The target, a DUF2505 domain-containing protein from Actinomycetota: MRRSGSSAETGYHSPVGRIGKTSLMEILCKHTFDAPIEACWDMFHDPASHEAKFIAMGHRDLEVISCDETETSLRIVIDRLVDVEVPGFAKRIIKPTNTLRSTDEWRSNGDGTYSGNFELVTKGVPIQITGSTALAQAAGKKSATPTLYEVRIELSVNVPLIGGKIANFSKGIVTDQLEMEFKLGDDWLASH

The starting design, a 63-residue minibinder: GGRMSERERERERMLAEIPQQMIFLLINHATYKAKGRLTPEARRRIMDKLRELAELYEEVEAQ

Structure prediction before any mutation:
């Protein structure tokens, strides 16, 4: 992946993998929602939108561990089960059903913009993905009030020797995942 | 001597971390499959990386 600064593309080179070092990578993705910024905030401030995302992704047995909502903020923690098809060569190493925990935080900045933080962990393991989000009014476009959505991800891979290769490969996967989440957001906004 | 060397500590860390990276790849694979976005080439690349990790795990385990 080359340079920063466009939607769906990473703008950051990963560190080269080194023995005994975590490989760190930043990924910047941008999306434009065809909706006013207040509608986008309402979506991310609504606990139901977070649950709907995971259901649409095919995850099951969702459990809201905590949900702290005020007029200007949300912090929601959701556990869910994800079934994976484990190929024969890996069945001794990993299990086919895994618990994922997502923490999503969102807040009003008080100036007409909104921002957030998130992390995703597999239960019982260190944080694997963290990041930050921002909503701001996009420069004038085809819609009356389009909204720019920016997502910055820190991806770390702590596997010596090949951690850098894994991080580079995972960059494409994370970017594609974000694009699917952007579409789910588009769908929510179109029906709410 | 009697204390865990840095090499032995690195071995234990790798044996803990490799399975977690394998799970991460498979979760993303399952998401793509559920959304109908999994091409044969993408599947092959994910499986190649998964095999590479499994081989590394076995190599480290054998040390």
């Amino acid at each position: 992946m080359r340079r920063s600064g466009s939607s769906a593309e990473t703008g950051y080179h990963s560190p080269v993998g080194r023995i005994g070092k975590t490989s760190l990578m930043e990924i910047l993705c941008k999306h434009t929602f065809d909706a006013p910024i207040e509608a986008c905030w309402d979506m991310f401030h609504d606990p139901a939108s977070h649950e709907a995302k995971f259901i649409a992704m095919g995850h099951r047995d969702l459990e809201v561990i905590s949900c702290d909502e005020t007029e200007t903020s949300l912090r929601i923690v959701i556990d869910r089960l994800v079934d994976v098809e484990v190929p024969g060569f890996a069945k001794r190493i990993i299990k086919p059903t895994n618990t994922l925990r997502s923490t999503d935080e969102w807040r009003s900045n008080g100036d007409g913009t909104y921002s957030g933080n998130f992390e995703l962990v597999t239960k019982g393991v260190p944080i694997q993905i963290t990041g930050s989000t921002a909503l701001a009014q996009a420069a004038g476009k085809k819609s009356a009030t389009p909204t720019l959505y920016e997502v910055r991800i820190e991806l770390s891979v702590n596997v010596p020797l090949i951690g850098g290769k894994i991080a580079n490969f995972s960059k494409g996967i994370v970017t594609d995942q974000l694009e699917m989440e952007f579409k789910l957001g588009d769908d929510w906004l179109a029906s709410h | 001597g009697g204390r865990m060397s840095e090499r032995e500590r690195e071995r234990e860390r790798m044996l803990a971390e490799i399975p977690q990276q394998m799970i991460f790849l498979l979760i993303n694979h399952a998401t793509y499959k559920a959304k109908g976005r999994l091409t044969p080439e993408a599947r092959r690349r994910i499986m190649d990386k998964l095999r590479e990790l499994a081989e590394l795990y076995e190599e480290v385990e054998a040390q």

The site is largely hydrophobic. The binder's first helix lies against target residues including Val84, Ile94, Val125, Ile173 and Met180, while its second covers target Phe89 and Phe169. Target Glu85 and Arg92 offer salt bridges. All structures and binding effects here are computed predictions, not measurements. Each variant changes two binder residues in the running best, initially the starting design.

Problem: How does predicted binding shift, if at all, with glutamate 17 to arginine and threonine 31 to isoleucine?

Solution: It shifts sharply downward. Glu17 originally rests on target Asn158, and Thr31 on target Met180. The variant cannot be placed reliably, so contacts cannot show which change hurts.

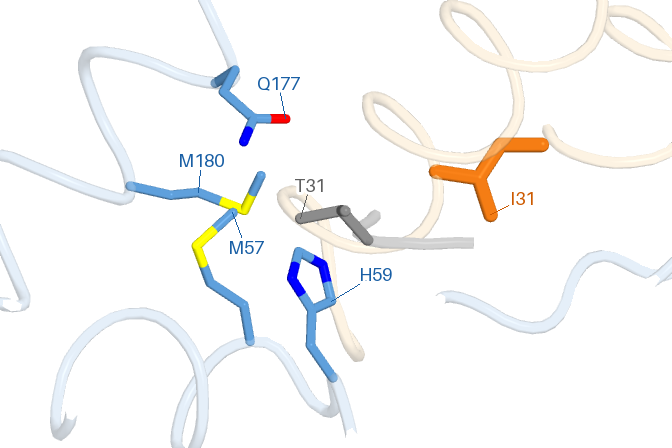
Threonine 31 to isoleucine, overlaid on the earlier pose near target Met57 and Met180 (old side chain gray, new orange, target blue). Only one of the repeated predictions is pictured each time, with dashes for its possible hydrogen bonds; the discussion ignores those that don't recur across predictions.

Problem: Consider glutamine 21 to asparagine and isoleucine 27 to valine. Do they raise, lower or preserve modelled binding?

Solution: They lower it greatly, leaving no dependable pose. Gln21 touches target Val157, and Ile27 meets target Val82, Val84 and Leu100. Each replacement is one carbon shorter, so lost reach is a plausible cause.

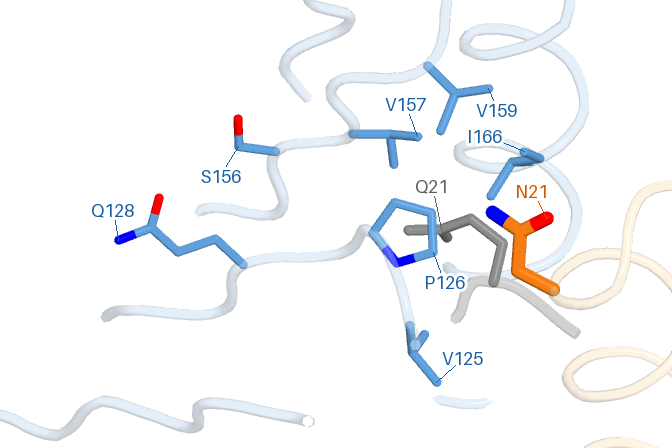
Glutamine 21 to asparagine, near target Val157 and Ile166.

Problem: With arginine 13 to serine and leucine 25 to phenylalanine, is the design expected to keep, gain or lose binding?

Solution: It is expected to lose heavily, and its placement becomes uncertain. Arg13 only grazes target Asn158, whereas Leu25 sits against target Phe169, where a rigid ring may not fit.

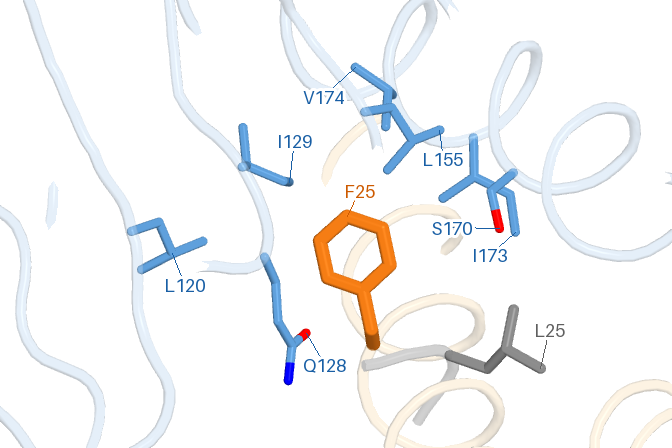
Leucine 25 to phenylalanine, overlaid on the earlier pose near target Ser170 and Ile173.

Problem: Does predicted binding shift with tyrosine 32 to arginine and leucine 50 to isoleucine?

Solution: It drops steeply, with no trustworthy pose. Tyr32 hydrogen-bonds to target Asp176 and the Ile173 backbone, while Leu50 lies on target Pro87 and Phe89. Either the added charge or the altered branching could disturb that fit.

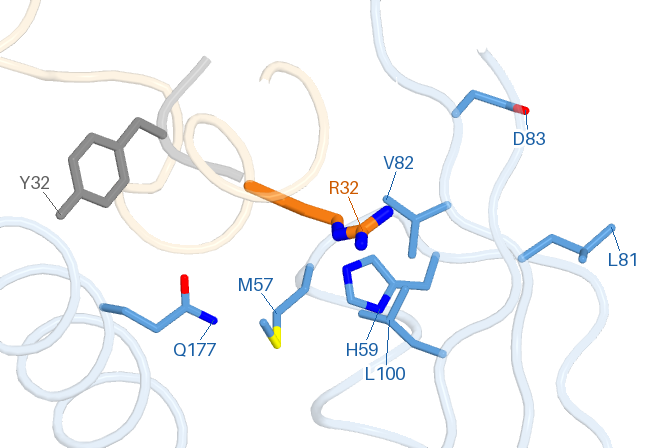
Tyrosine 32 to arginine, overlaid on the earlier pose near target Met57 and Gln177.

Problem: Take glutamine 20 to phenylalanine and glutamine 21 to leucine. Is modelled binding raised, lowered or preserved?

Solution: It is raised, and this becomes the running best. Phe20 keeps glutamine's contact with target Val125 and adds Ile127 and Ile129. Position 21 moves from target Val157 to Ile166 and Ser170, and binder Asn28 gains a hydrogen bond to the target's Ile173 backbone. Nonpolar side chains probably suit this greasy surface better than amides, which are costly to strip of water.

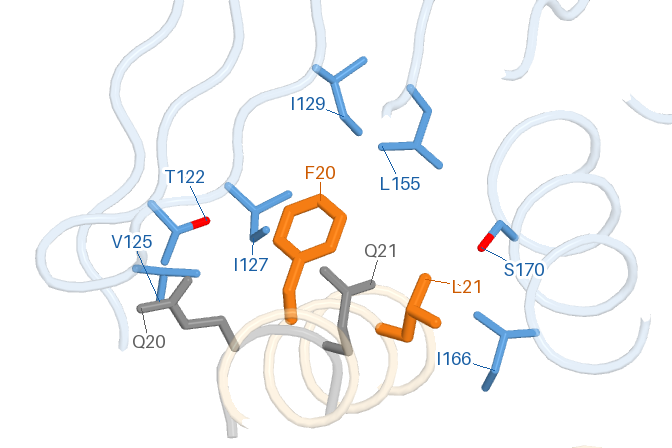
Glutamine 20 to phenylalanine and glutamine 21 to leucine, near target Ile127, Ile129 and Ile166.

Problem: Should we expect binding to be kept, gained or lost with isoleucine 23 to valine and leucine 26 to valine?

Solution: A loss is predicted. Position 23 keeps target Ile94 but releases Asn98, and position 26 keeps target Val84 but releases Val86. The smaller valines seem to underfill this patch.

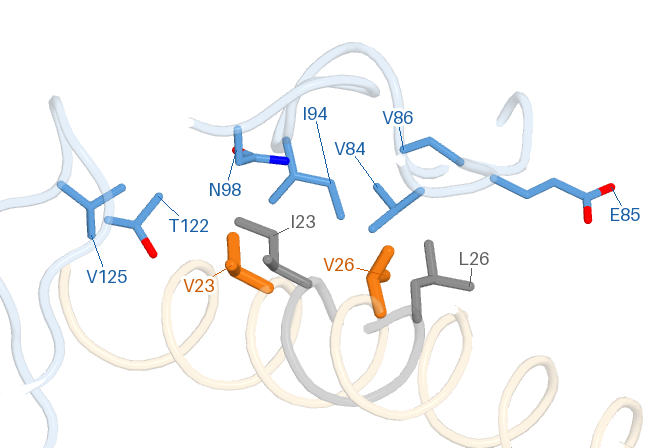
Leucine 26 and isoleucine 23 to valine, near target Val84, Val86 and Ile94.

Problem: Which way, if any, does computed binding move with glutamate 17 to serine and alanine 54 to aspartate?

Solution: It moves downward. In the running best, Glu17 contacts target Ile127, Val157 and Asn158, hydrogen-bonding to the last one's backbone. Serine hardly reaches that loop. Asp54 still meets target Phe89, but a negative charge is probably a poor partner for that ring.

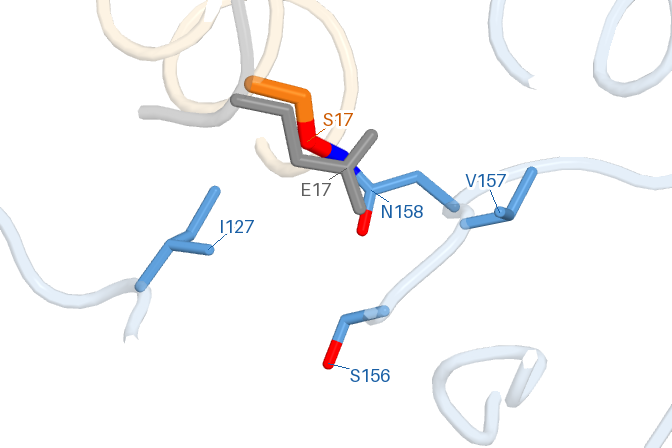
Glutamate 17 to serine, near target Ile127 and Asn158.

Problem: Consider leucine 25 to isoleucine and leucine 26 to histidine. Do they raise, lower or preserve predicted binding?

Solution: They lower it severely, and no convincing pose emerges. The leucines cover target Ile173, Val84 and Val86. Polar histidine may suit the valines badly, though reshaping position 25 could also matter.

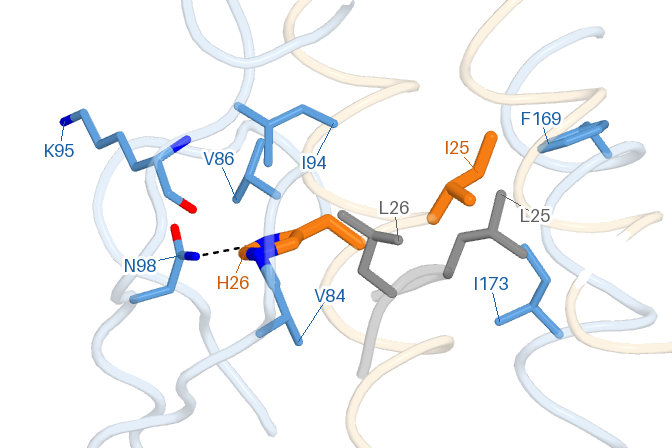
Leucine 26 to histidine and leucine 25 to isoleucine, near target Val84, Val86 and Ile173.

Problem: Is binding expected to hold, grow or fall with glutamate 17 to arginine and threonine 31 to leucine?

Solution: It is expected to fall a long way. The binder shifts, and neither new residue keeps a stable contact, giving up the target's Asn158 loop and Met180. Binder Phe20 also loses target Val125, and binder Asn28 its hydrogen bond, so the disruption spreads along the helix.

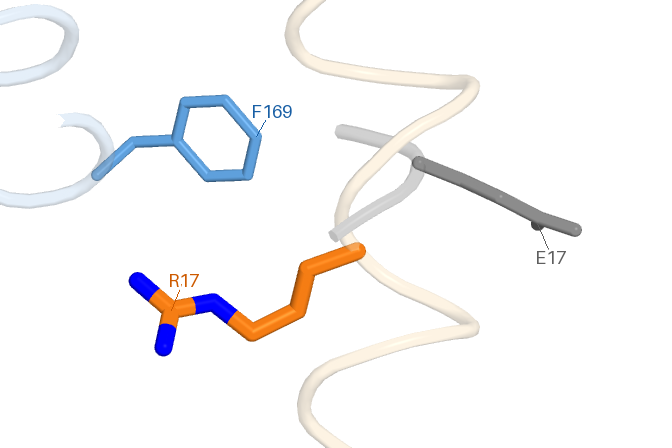
Glutamate 17 to arginine near target Phe169, with the old binder overlaid on the new pose.

Problem: How does predicted binding respond to arginine 13 to glutamate and glutamate 17 to tyrosine?

Solution: It shifts upward, giving a new running best. Glu13 settles against target Asn158, which arginine only brushed. Tyr17 leaves that residue, keeps target Ile127 and Val157, adds Ile162 and Ile166, and hydrogen-bonds to Ser170. A ring tipped with a hydroxyl seems well matched to this mostly nonpolar pocket, although neither change is tested alone.

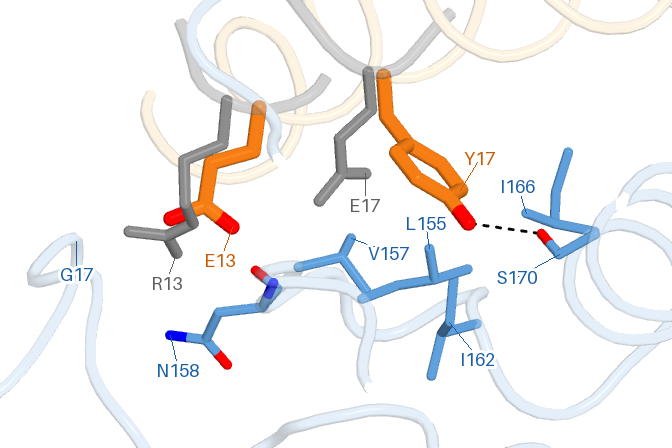
Glutamate 17 to tyrosine and arginine 13 to glutamate, near target Asn158, Ile166 and Ser170.

Problem: Take tyrosine 17 to arginine and proline 19 to lysine. Is modelled binding raised, lowered or preserved?

Solution: It is roughly preserved, so the running best stays. Arg17 keeps only target Ile127 from tyrosine's contacts but hydrogen-bonds to the Ser156 backbone. Lys19, like proline, touches target Ile93. Extra packing by binder Leu21 and Phe24 may compensate.

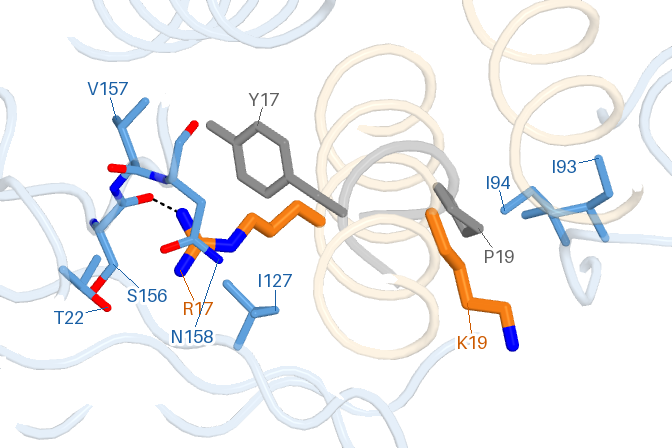
Tyrosine 17 to arginine and proline 19 to lysine, near target Ile93, Ile127 and Ser156.

Problem: With leucine 21 to phenylalanine and tyrosine 32 to leucine, should we expect to keep, gain or lose binding?

Solution: It is predicted to stay about level, and neither change is adopted. Phe21 keeps target Ser170 and trades Ile173 for Ile162 and Ile166, while Leu32 retains target Met180. Binder Tyr17 loses its bond to target Ser170 but finds the Asn158 backbone, so gains and losses may cancel.

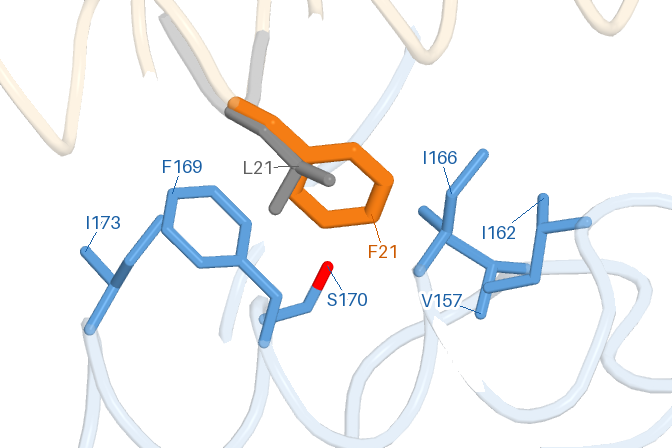
Leucine 21 to phenylalanine, near target Ile162, Ile166 and Ser170.

Problem: Does computed binding shift with arginine 9 to glutamine and leucine 21 to serine?

Solution: It shifts far downward, with no reliable placement. Arg9 has no lasting target contact, so suspicion falls on position 21, where small, polar serine probably cannot replace leucine against target Ser170 and Ile173.

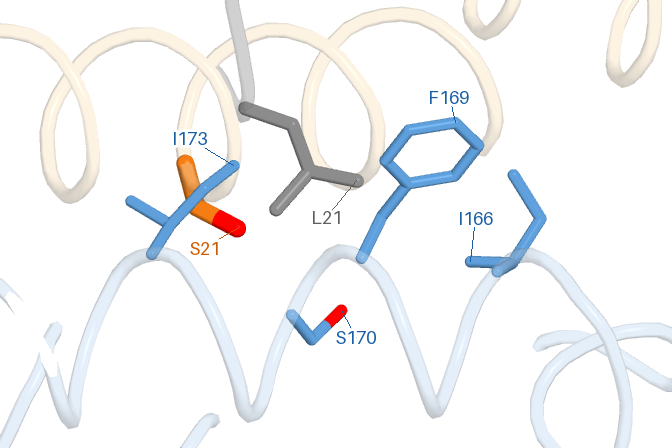
Leucine 21 to serine, overlaid on the earlier pose near target Ser170 and Ile173.

Problem: Consider tyrosine 17 to arginine and arginine 51 to leucine. Do they raise, lower or preserve predicted binding?

Solution: They lower it drastically, leaving the pose unresolved. The changes remove Tyr17 from its pocket and Arg51 from target Phe89. Arg17 is tolerated alongside Lys19, so Leu51 or this particular pairing may be responsible.

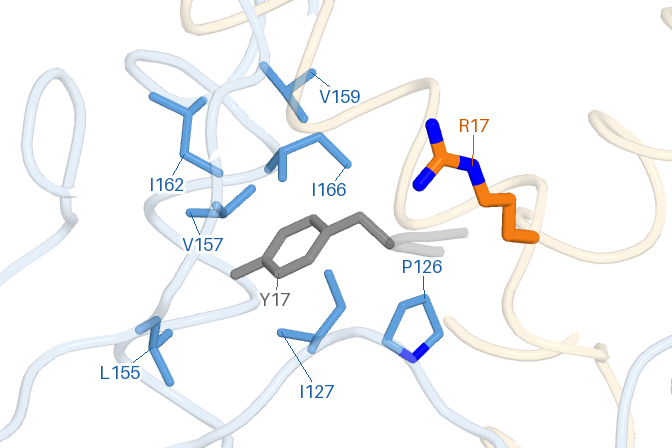
Tyrosine 17 to arginine, overlaid on the earlier pose near target Ile127 and Val157.

Problem: Is binding expected to hold, grow or fall with methionine 14 to tryptophan and tyrosine 17 to histidine?

Solution: It is expected to fall. Trp14 keeps target Ile166 and adds Val159 and Ile162, but His17 retains only target Ile127. The added bulk apparently fails to make up for tyrosine's packing and hydrogen bond.

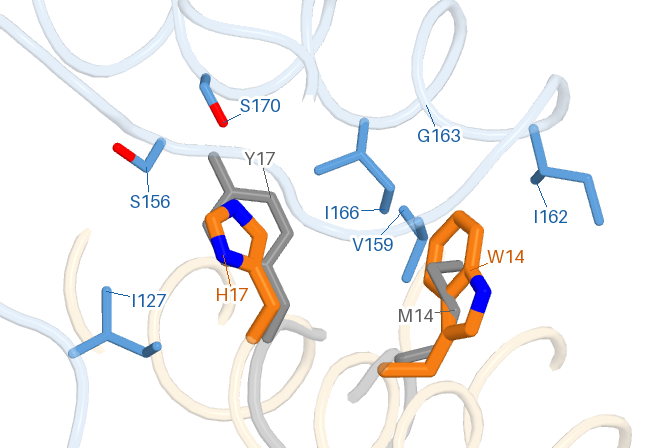
Tyrosine 17 to histidine and methionine 14 to tryptophan, near target Ile127, Ile162 and Ile166.

Problem: How does predicted binding shift, if at all, with isoleucine 23 to asparagine and lysine 49 to isoleucine?

Solution: It hardly shifts, and the running best stands. Asn23 exchanges packing against target Ile94 and Asn98 for a hydrogen bond to Asn98, perhaps an even trade. Ile49 meets target Phe169 as lysine does.

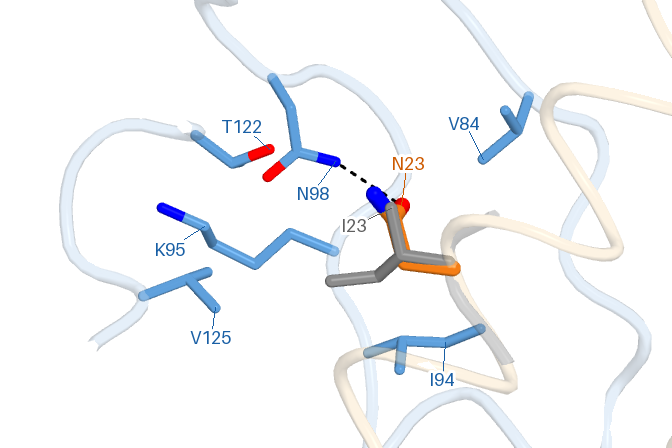
Isoleucine 23 to asparagine, near target Ile94 and Asn98.

Problem: Take alanine 34 to valine and alanine 54 to leucine. Is modelled binding raised, lowered or preserved?

Solution: It is essentially preserved, and neither change is kept. Position 34 moves from target Met57 to Gly58, and position 54 stays on target Phe89. Packing gained elsewhere may offset the lost salt bridge between binder Lys35 and target Asp187.

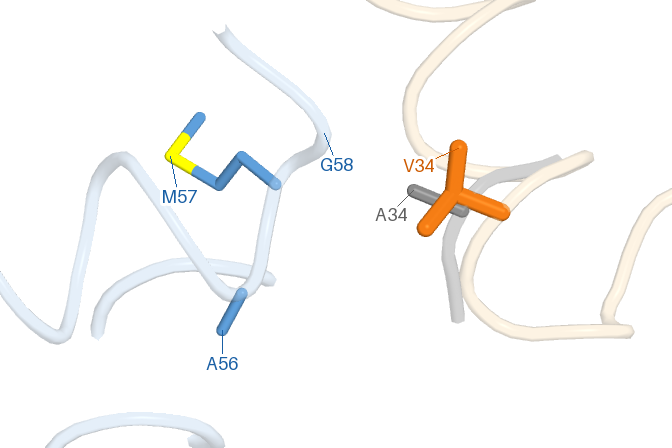
Alanine 34 to valine, near target Met57 and Gly58.

The best design overall carries Glu13, Tyr17, Phe20 and Leu21, and is predicted to bind far better than the start: GGRMSEREREREEMLAYIPFLMIFLLINHATYKAKGRLTPEARRRIMDKLRELAELYEEVEAQ

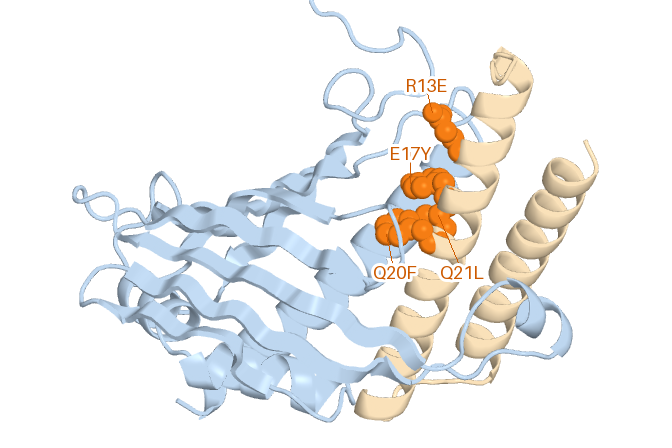
The final complex, with the target pale blue, the binder pale orange and changed side chains as orange spheres.

The predictions favor a first helix with large, mostly nonpolar side chains at its center: phenylalanine at 20 against target Val125, Ile127 and Ile129, leucine or phenylalanine at 21, and tyrosine at 17 reaching target Ser170, paired with glutamate at 13. They also favor retaining binder Leu25, Leu26, Ile27 and Thr31, plus Leu50 and Arg51 over target Phe89, though all this evidence comes from paired changes.

There is some latitude, since asparagine at 23 and leucine at 32 or 54 appear tolerated. The predictions argue against shortening positions 21, 26 or 27, putting serine or histidine at 17, and placing poorly partnered polar groups on hydrophobic patches, as with histidine at 26 or aspartate at 54.